# Reshaping a nanobody against a ribonuclease P protein

The surface our nanobody covers is mostly helical, with some loop residues alongside, and it mixes polar, charged and aromatic side chains. It belongs to the ribonuclease P protein component of Candidatus Onthousia. All structures and outcomes here come from computation, not experiment.

Target sequence: MNKKYIVKESRVFDEVIESGKKIKNYNFVIFYKEKKDSPTKYGITVPKKVGKAHIRNNLKRKVRAIIRNYNKNYEKNYNCIIIIRNSCLNLSYQELSSSLQYLLDKIK

Starting nanobody: QVQLVESGGALVQPGGSLRLSCAASGFTVSKYDMRWYRQAPGKEREWVAGMYITIDGTSYEDSVKGRFTISRDDARNTVYLQMNSLKPEDTAVYYCNVKDSREYWGQGTQVTVSS

Here is the predicted structure of the unmutated complex.
């Protein structure tokens, strides 16, 4: 995923979680907060309880690919923080993709 | 080869109803997320409704919620958009969409809501 689409700063990460809007399903929690500048940026996190580091990194890699291919320009610009939940361990790539896109389509 | 063919678009009066169809070939509609988009003249294509395989559910853009219903017929490999209480603002070309490794669109079907 291109670096310009990544939330890099922990300050921004914390701000979005603390004061952003929240949407979730069984597999993901997404916090998002409007910002003035383009483009929409994404941060991805997997709680340590979900699994060992290689398992968590594999999930992140899959979610990055889903976001890269999602290719939707929202009318507004956001910082989005995506939290991957334990239930994602049992999902195929297609299932991860469907579940994440359900939430992403609703962001307005 | 993946193909999507929309049909059912027509001229209707405000308050009327239409059912759009999206006949799919080259894949099984129940195995992929299926979406309807629309595009009014001079505007960007906008998401209207989606049917998602993982959560076994549907989702709608706010302005159509409660008026439009997405559904499918697995035997006919077809997705539908039932549109009730139509408004002039619903006037657009409606497109069916599927996305796997590539994104596929139908040709669109024109819906016109006018007195």
């Amino acid at each position: 995923m291109n670096k310009k689409y990544i939330v890099k700063e922990s300050r921004v990460f914390d701000e979005v979680i603390e004061s952003g809007k929240k949407i979730k399903n069984y597999n993901f929690v997404i916090f998002y907060k409007e910002k003035k500048d383009s483009p929409t940026k994404y941060g991805i996190t997997v709680p340590k309880k979900v699994g060992k580091a290689h398992i968590r990194n594999n999930l992140k890699r899959k979610v990055r690919a889903i976001i890269r291919n999602y290719n939707k320009n929202y009318e507004k610009n956001y910082n989005c923080i995506i939290i991957i939940r334990n239930s994602c361990l049992n999902l195929s790539y297609q299932e991860l993709s469907s579940s994440l896109q359900y939430l992403l389509d609703k962001i307005k | 080869q993946v193909q999507l063919v929309e049909s059912g678009g027509a001229l209707v009066q405000p308050g009327g109803s239409l059912r759009l169809s999206c006949a799919a070939s080259g894949f099984t509609v129940s195995k992929y997320d299926m979406r309807w988009y629309r595009q009014a003249p001079g505007k960007e294509r906008e998401w209207v409704a989606g049917m998602y395989i993982t959560i076994d559910g549907t989702s709608y853009e706010d302005s159509v919620k409660g008026r439009f219903t997405i559904s499918r017929d697995d035997a006919r490999n077809t997705v539908y958009l039932q549109m009730n209480s139509l408004k002039p603002e619903d006037t657009a070309v409606y497109y069916c969409n599927v996305k796997d490794s590539r994104e596929y669109w139908g040709q669109g079907t024109q819906v016109t809501v006018s007195s």

Numbering runs sequentially along each chain and follows no antibody scheme. Every swap is in the binder, and each step is compared with the current lead, the best design so far.

## Asp33→Tyr, Arg35→Glu, Ile55→Phe

Would you keep this variant or drop it? Drop it; predicted binding suffers badly. In the binder's CDR1, Asp33 hydrogen-bonds to target Ser98, while Arg35 bonds to target Gln101 and forms a salt bridge with Asp105. In CDR2, Ile55 rests against target Tyr102. The variant finds no reliable pose. Reversed charge and added bulk are both plausible causes.

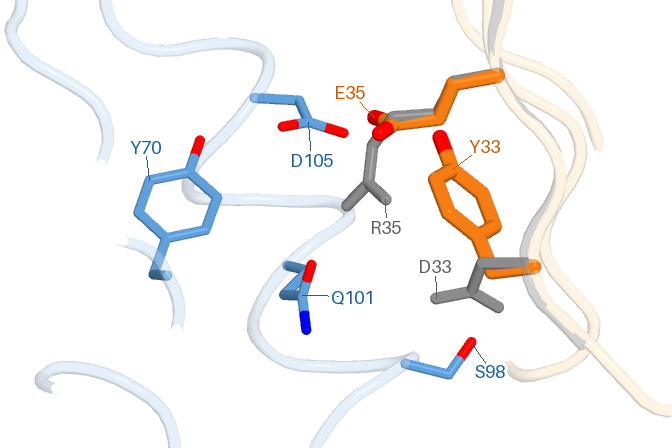
Asp33→Tyr and Arg35→Glu overlaid on the earlier pose near target Ser98, Gln101 and Asp105, with old side chains gray, new ones orange and target residues blue. The close-ups each come from a single predicted structure, whose polar contacts are dashed; only those that persist from model to model count as bonds in the text.

## Tyr52→Ser

Is this variant predicted to bind better, worse or the same? Much worse. Tyr52 in CDR2 lies against target Tyr102 and Asp105 and hydrogen-bonds to the latter. With serine, no convincing complex emerges. Serine keeps a hydroxyl, but probably lacks the reach and surface that the ring supplies.

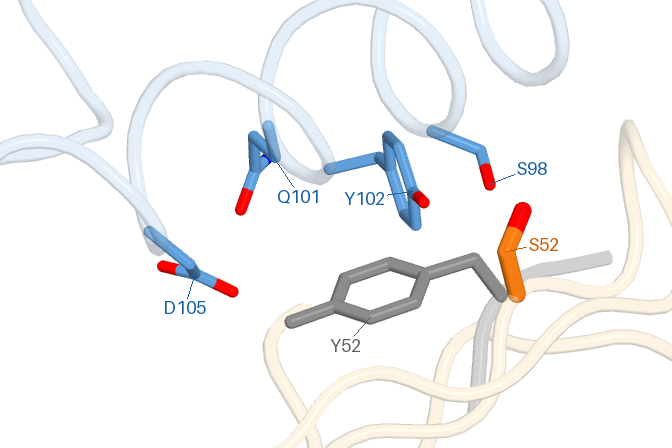
Tyr52→Ser overlaid on the earlier pose beside target Tyr102 and Asp105.

## Thr54→Pro, Ile55→Leu, Lys99→Arg

Is the modelled effect on affinity enhancing, neutral or detrimental? Strongly detrimental. In CDR2, Thr54 bonds to the backbone of target Glu95 and, through its own backbone, to Ser98, while Ile55 touches target Tyr102. Lys99 in CDR3 bonds to the backbone of target Asn69 and Tyr70. The variant's placement is uncertain. Proline, which has no backbone NH and restricts loop shape, is one suspect.

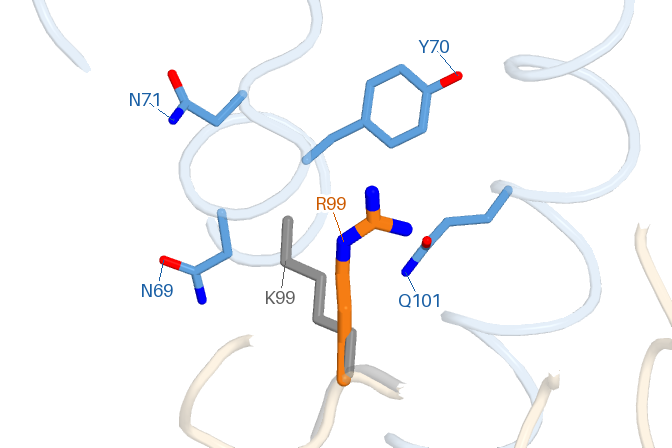
Lys99→Arg overlaid on the earlier pose near target Asn69 and Tyr70.

## Asp33→Asn, Met34→Lys, Asp100→Gly

Should we keep these swaps? No; computed binding falls steeply, leaving no dependable pose. Only Asp33 has a steady target contact to lose, at Ser98. Met34 in CDR1 usually points into a nanobody's core, where lysine would fit poorly, and glycine may loosen CDR3, so the harm could be indirect.

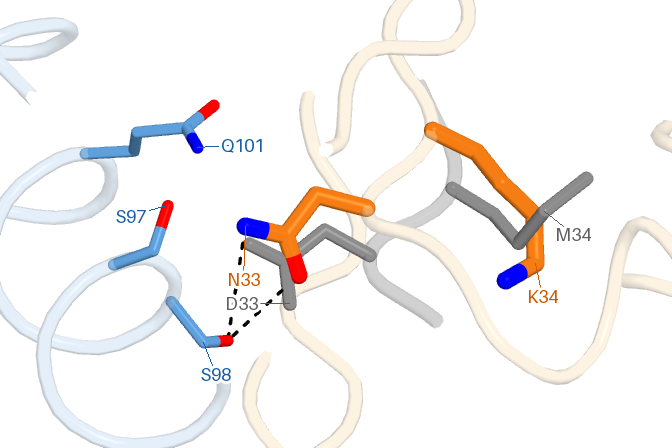
Asp33→Asn and Met34→Lys near target Ser97, Ser98 and Gln101.

## Thr54→Ser, Ser59→Gly, Lys99→Ala

Better, worse or the same as the current lead? Worse, by prediction. Ser54 holds on to target Ser98 but gives up threonine's contacts with Glu95 and Ser99. Gly59 in CDR2 loses target Tyr102, and Ala99 loses the bonds to target Asn69 and Tyr70. Binder Ile53 also leaves target Gln94. New packing elsewhere, including framework Tyr37 against target Lys72, apparently cannot repay the trimming.

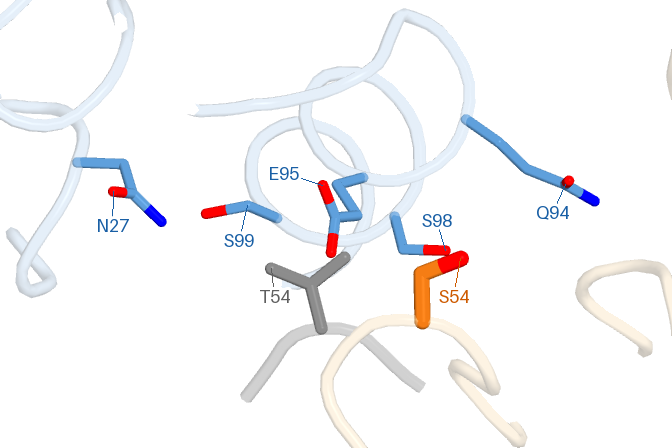
Thr54→Ser beside target Glu95, Ser98 and Ser99.

## Ser59→Thr

How would you classify this swap's predicted effect? Highly detrimental. Ser59 sits against target Tyr102, and with threonine the binder has no trustworthy pose. One extra methyl group may crowd a tight spot, though the contacts alone do not explain so large a loss.

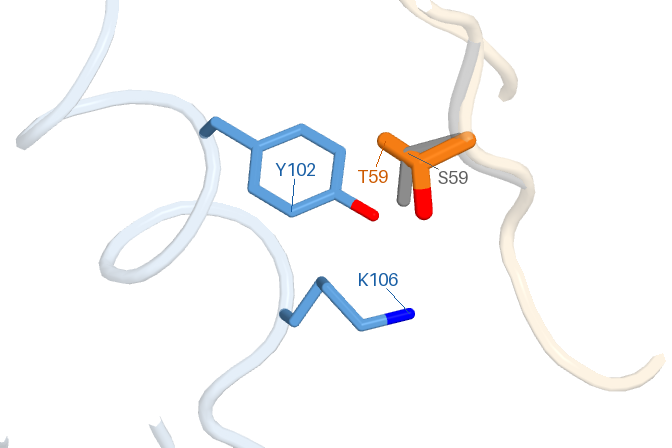
Ser59→Thr overlaid on the earlier pose near target Tyr102 and Lys106.

## Thr54→Lys, Lys99→Ile, Glu103→Asn

Keep this trio or drop it? Keep it; predicted binding improves. Lys54 lies along target Gln94, Glu95 and Ser98, retaining the backbone bond to Ser98. Ile99 trades lysine's hydrogen bonds for packing against target Asn69 and Tyr70, whose ring suits a nonpolar neighbour. In CDR3, Asn103 grazes target Tyr70, Asn71 and Lys72, where glutamate had no steady contact.

The pose also shifts. Binder Lys31 and Ile53 lose their holds on target Gln94, and Ile53 its bond to Ser98, while framework Glu44 and Trp47 gain target Glu75 and Lys106 respectively. The credit cannot be divided, and all three swaps enter the current lead.

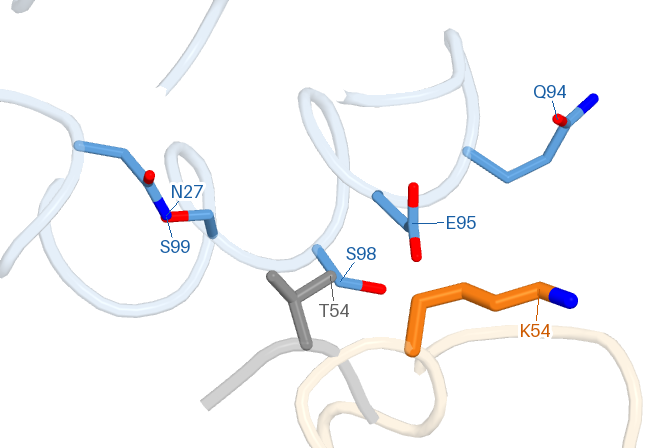
Thr54→Lys beside target Gln94, Glu95 and Ser98.

## Ser59→Pro, Ile99→Phe, Ser101→Asn

Does the prediction come out better, worse or unchanged? Far worse, with no settled pose. In the current lead, Ser59 touches target Tyr102 and hydrogen-bonds to Lys106, a bond proline cannot offer from its side chain. Ile99 and binder Ser101, both in CDR3, meet target Asn69, the serine only faintly. Larger replacements might crowd that patch.

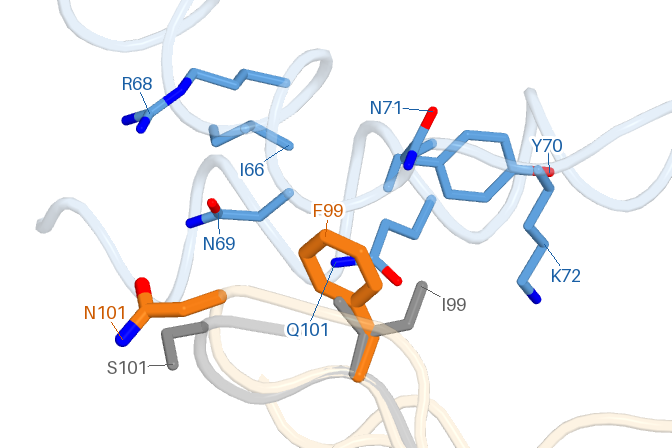
Ile99→Phe and Ser101→Asn overlaid on the earlier pose near target Asn69 and Tyr70.

## Arg35→Leu, Tyr52→Thr, Ile99→Arg

Enhancing, neutral or detrimental for computed affinity? Severely detrimental; the variant has no credible placement. Arg35 and Tyr52 both engage target Gln101 and Asp105. Leucine cannot form the salt bridge, and threonine is probably too short to stand in for tyrosine. Arg99 also puts a charge where isoleucine meets target Asn69 and Tyr70.

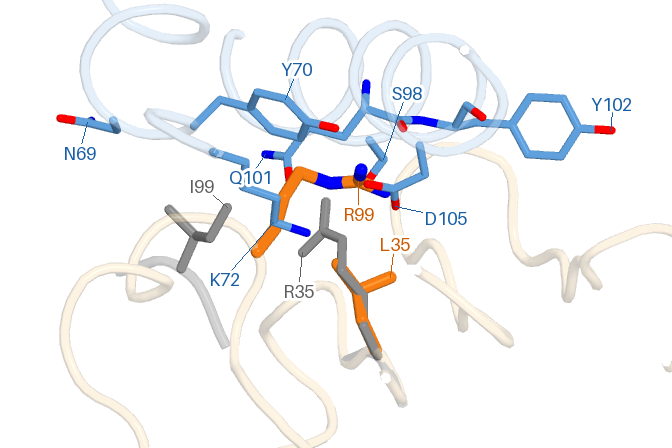
Ile99→Arg and Arg35→Leu overlaid on the earlier pose near target Asn69, Tyr70, Gln101 and Asp105.

## Arg35→Glu

Would you keep this swap, now made alone? Drop it; modelled binding deteriorates sharply, and no reliable pose remains. Arginine bonds to target Gln101 and pairs with Asp105, whereas glutamate would face that aspartate with a like charge. This swap suffices for a large loss, which suggests that the salt bridge is an anchor.

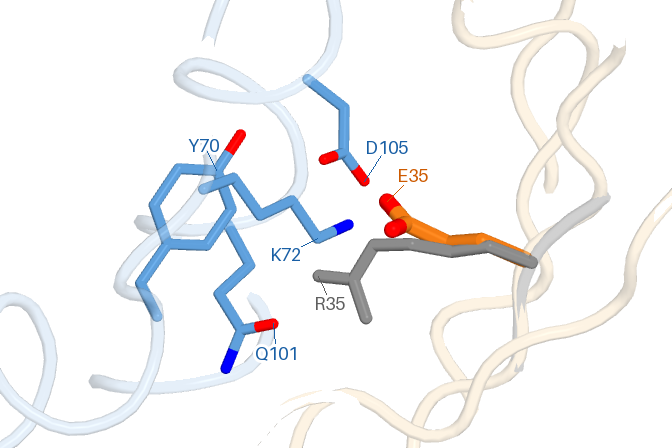
Arg35→Glu overlaid on the earlier pose near target Gln101 and Asp105.

## Lys31→Ser, Lys54→Tyr, Asp100→Leu

Is this variant expected to bind better, worse or the same? Better. Tyr54 covers target Gln94 and Glu95 and preserves the backbone bond to Ser98, though it no longer packs there. Position 31 in CDR1 has no steady contact before or after, and position 100 in CDR3 still only brushes target Asn69. A broad ring may suit the helix surface, but the contacts do not settle the cause. All three swaps carry forward.

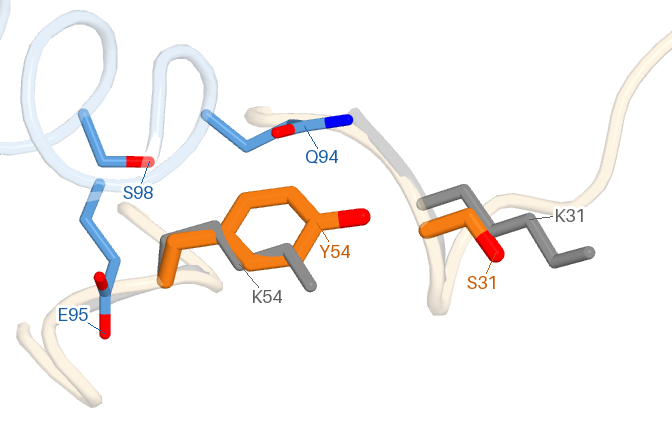
Lys54→Tyr and Lys31→Ser near target Gln94, Glu95 and Ser98.

## Asp33→Ser, Tyr52→Gln, Asn97→Gly

How should we class the predicted effect? As very detrimental. Each replaced residue supplies a hydrogen bond: Asp33 to target Ser98, Tyr52 to target Asp105, and Asn97, at the base of CDR3, to target Lys72. The variant cannot be placed with confidence. Serine and glutamine remain polar, but probably miss the original geometry, and glycine has no side chain to offer.

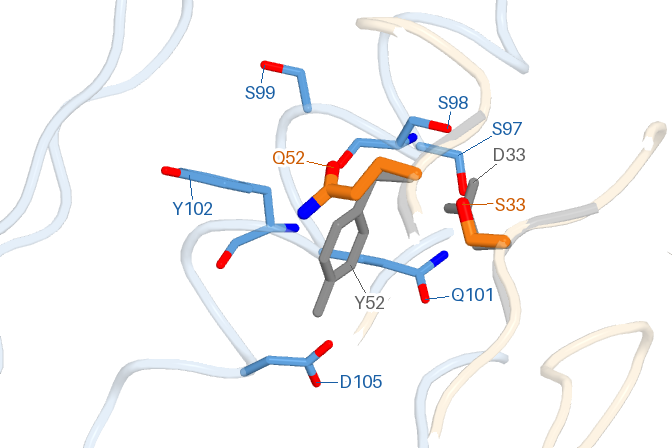
Tyr52→Gln and Asp33→Ser overlaid on the earlier pose near target Ser98, Tyr102 and Asp105.

## Gly57→Ile

Keep it or drop it? Keep it; computed binding improves. Gly57 in CDR2 makes no steady contact, whereas isoleucine reaches target Tyr102, joining binder Tyr52, Ile55 and Ser59 around it. Framework Trp105 also gains contact with target Lys72. The gain belongs to this lone swap, probably because it covers more of the aromatic ring, and Ile57 joins the current lead.

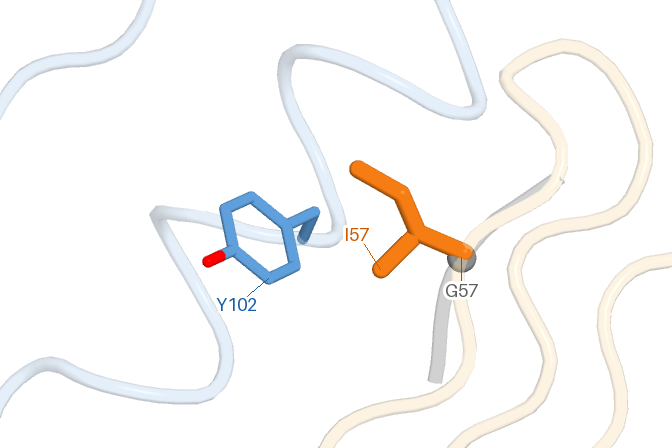
Gly57→Ile beside target Tyr102.

## Tyr52→Phe, Tyr54→His, Arg102→Phe

Better, worse or the same in the model? Much worse. Phe52 still lies against target Gln101, Tyr102 and Asp105, but cannot hydrogen-bond to the aspartate. His54 keeps tyrosine's contacts, and binder position 102 in CDR3 has no steady partner either way. Framework Trp47 and Trp105 lose target Lys106 and Lys72 respectively. The missing hydroxyl is a likely contributor, although it is not tested alone.

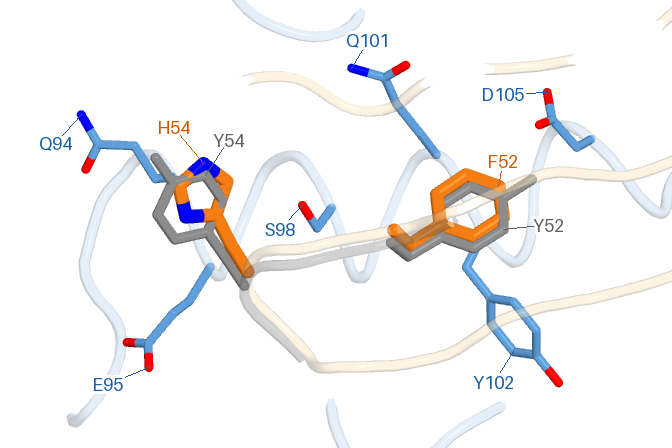
Tyr52→Phe and Tyr54→His near target Gln94, Glu95, Tyr102 and Asp105.

## Tyr54→Thr, Ile99→Lys, Asn103→Glu

Is restoring these starting residues enhancing, neutral or detrimental? Markedly detrimental, the prediction says. Thr54 hydrogen-bonds to target Gln94 and Ser98, and Lys99 bonds to the backbone of target Tyr70 but leaves Asn69. In the current lead, Asn103 bonds to target Lys72 and the backbone of Tyr70 and Asn71; glutamate merely skims Asn71. Binder Tyr37 also loses target Lys72, and Ser59 its bond to target Lys106. The new hydrogen bonds apparently do not make up for these losses.

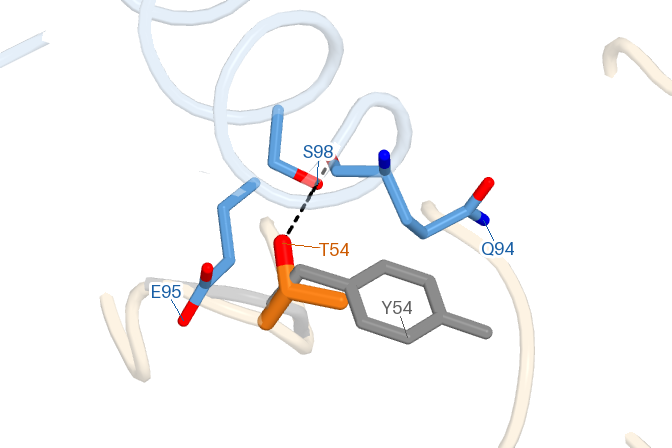
Tyr54→Thr beside target Gln94, Glu95 and Ser98.

## Ile53→Val, Tyr54→Ser, Ile99→Leu

Would you keep this variant? Drop it; predicted binding weakens greatly. Position 53 in CDR2 hardly touches target Ser98 with either residue. Ser54 retains only target Glu95, losing Gln94 and the backbone bond to Ser98. Leu99 keeps target Asn69 but loses Tyr70, and binder Tyr37 and Asn97 both let go of target Lys72. Both ends of the interface seem to loosen.

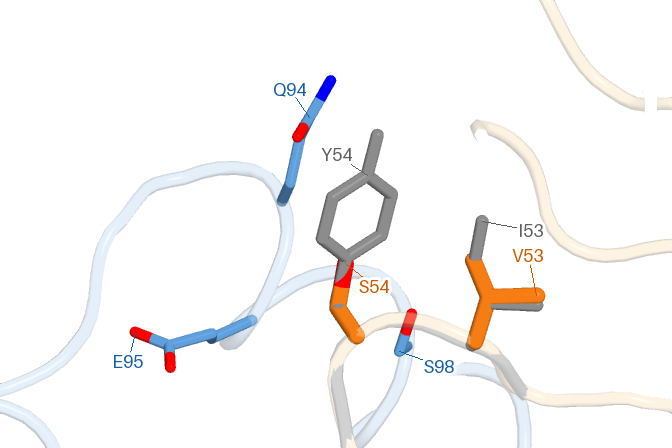
Tyr54→Ser and Ile53→Val near target Gln94, Glu95 and Ser98.

## The resulting design

The best design overall carries Lys31→Ser, Thr54→Tyr, Gly57→Ile, Lys99→Ile, Asp100→Leu and Glu103→Asn. It is predicted to bind far better than the start, with a confidently modelled interface.

Its sequence: QVQLVESGGALVQPGGSLRLSCAASGFTVSSYDMRWYRQAPGKEREWVAGMYIYIDITSYEDSVKGRFTISRDDARNTVYLQMNSLKPEDTAVYYCNVILSRNYWGQGTQVTVSS

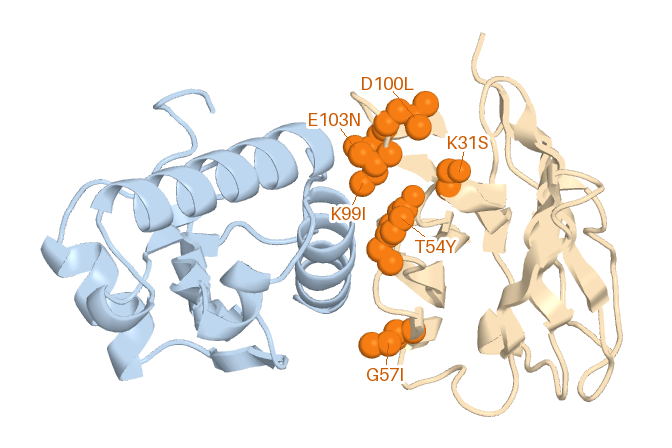
The whole final complex, with the target pale blue, the binder pale orange and side chains that differ from the start as orange spheres.

## What does this target want from a binder?

At target Gln101 and Asp105, the predictions favor a long, positive side chain at binder position 35 and a hydroxyl-bearing ring at 52. Around target Tyr102 they favor nonpolar cover from Ile55 and Ile57, with a small, polar Ser59. The best design also keeps Asp33 bonded to target Ser98.

At the edges, where the evidence comes from grouped swaps, they favor tyrosine at binder position 54 over target Gln94 and Glu95, isoleucine at 99 against target Asn69 and Tyr70, and asparagines at 97 and 103 bonding to target Lys72. The framework contributes too, with binder Tyr37, Trp47 and Trp105 packing on the target and Glu61 pairing with target Lys108.

The predictions argue most directly against a negative charge at binder position 35, shrinking Tyr52, and even slightly enlarging Ser59. Less directly, they discourage proline in CDR2 and trimming side chains that already reach the target.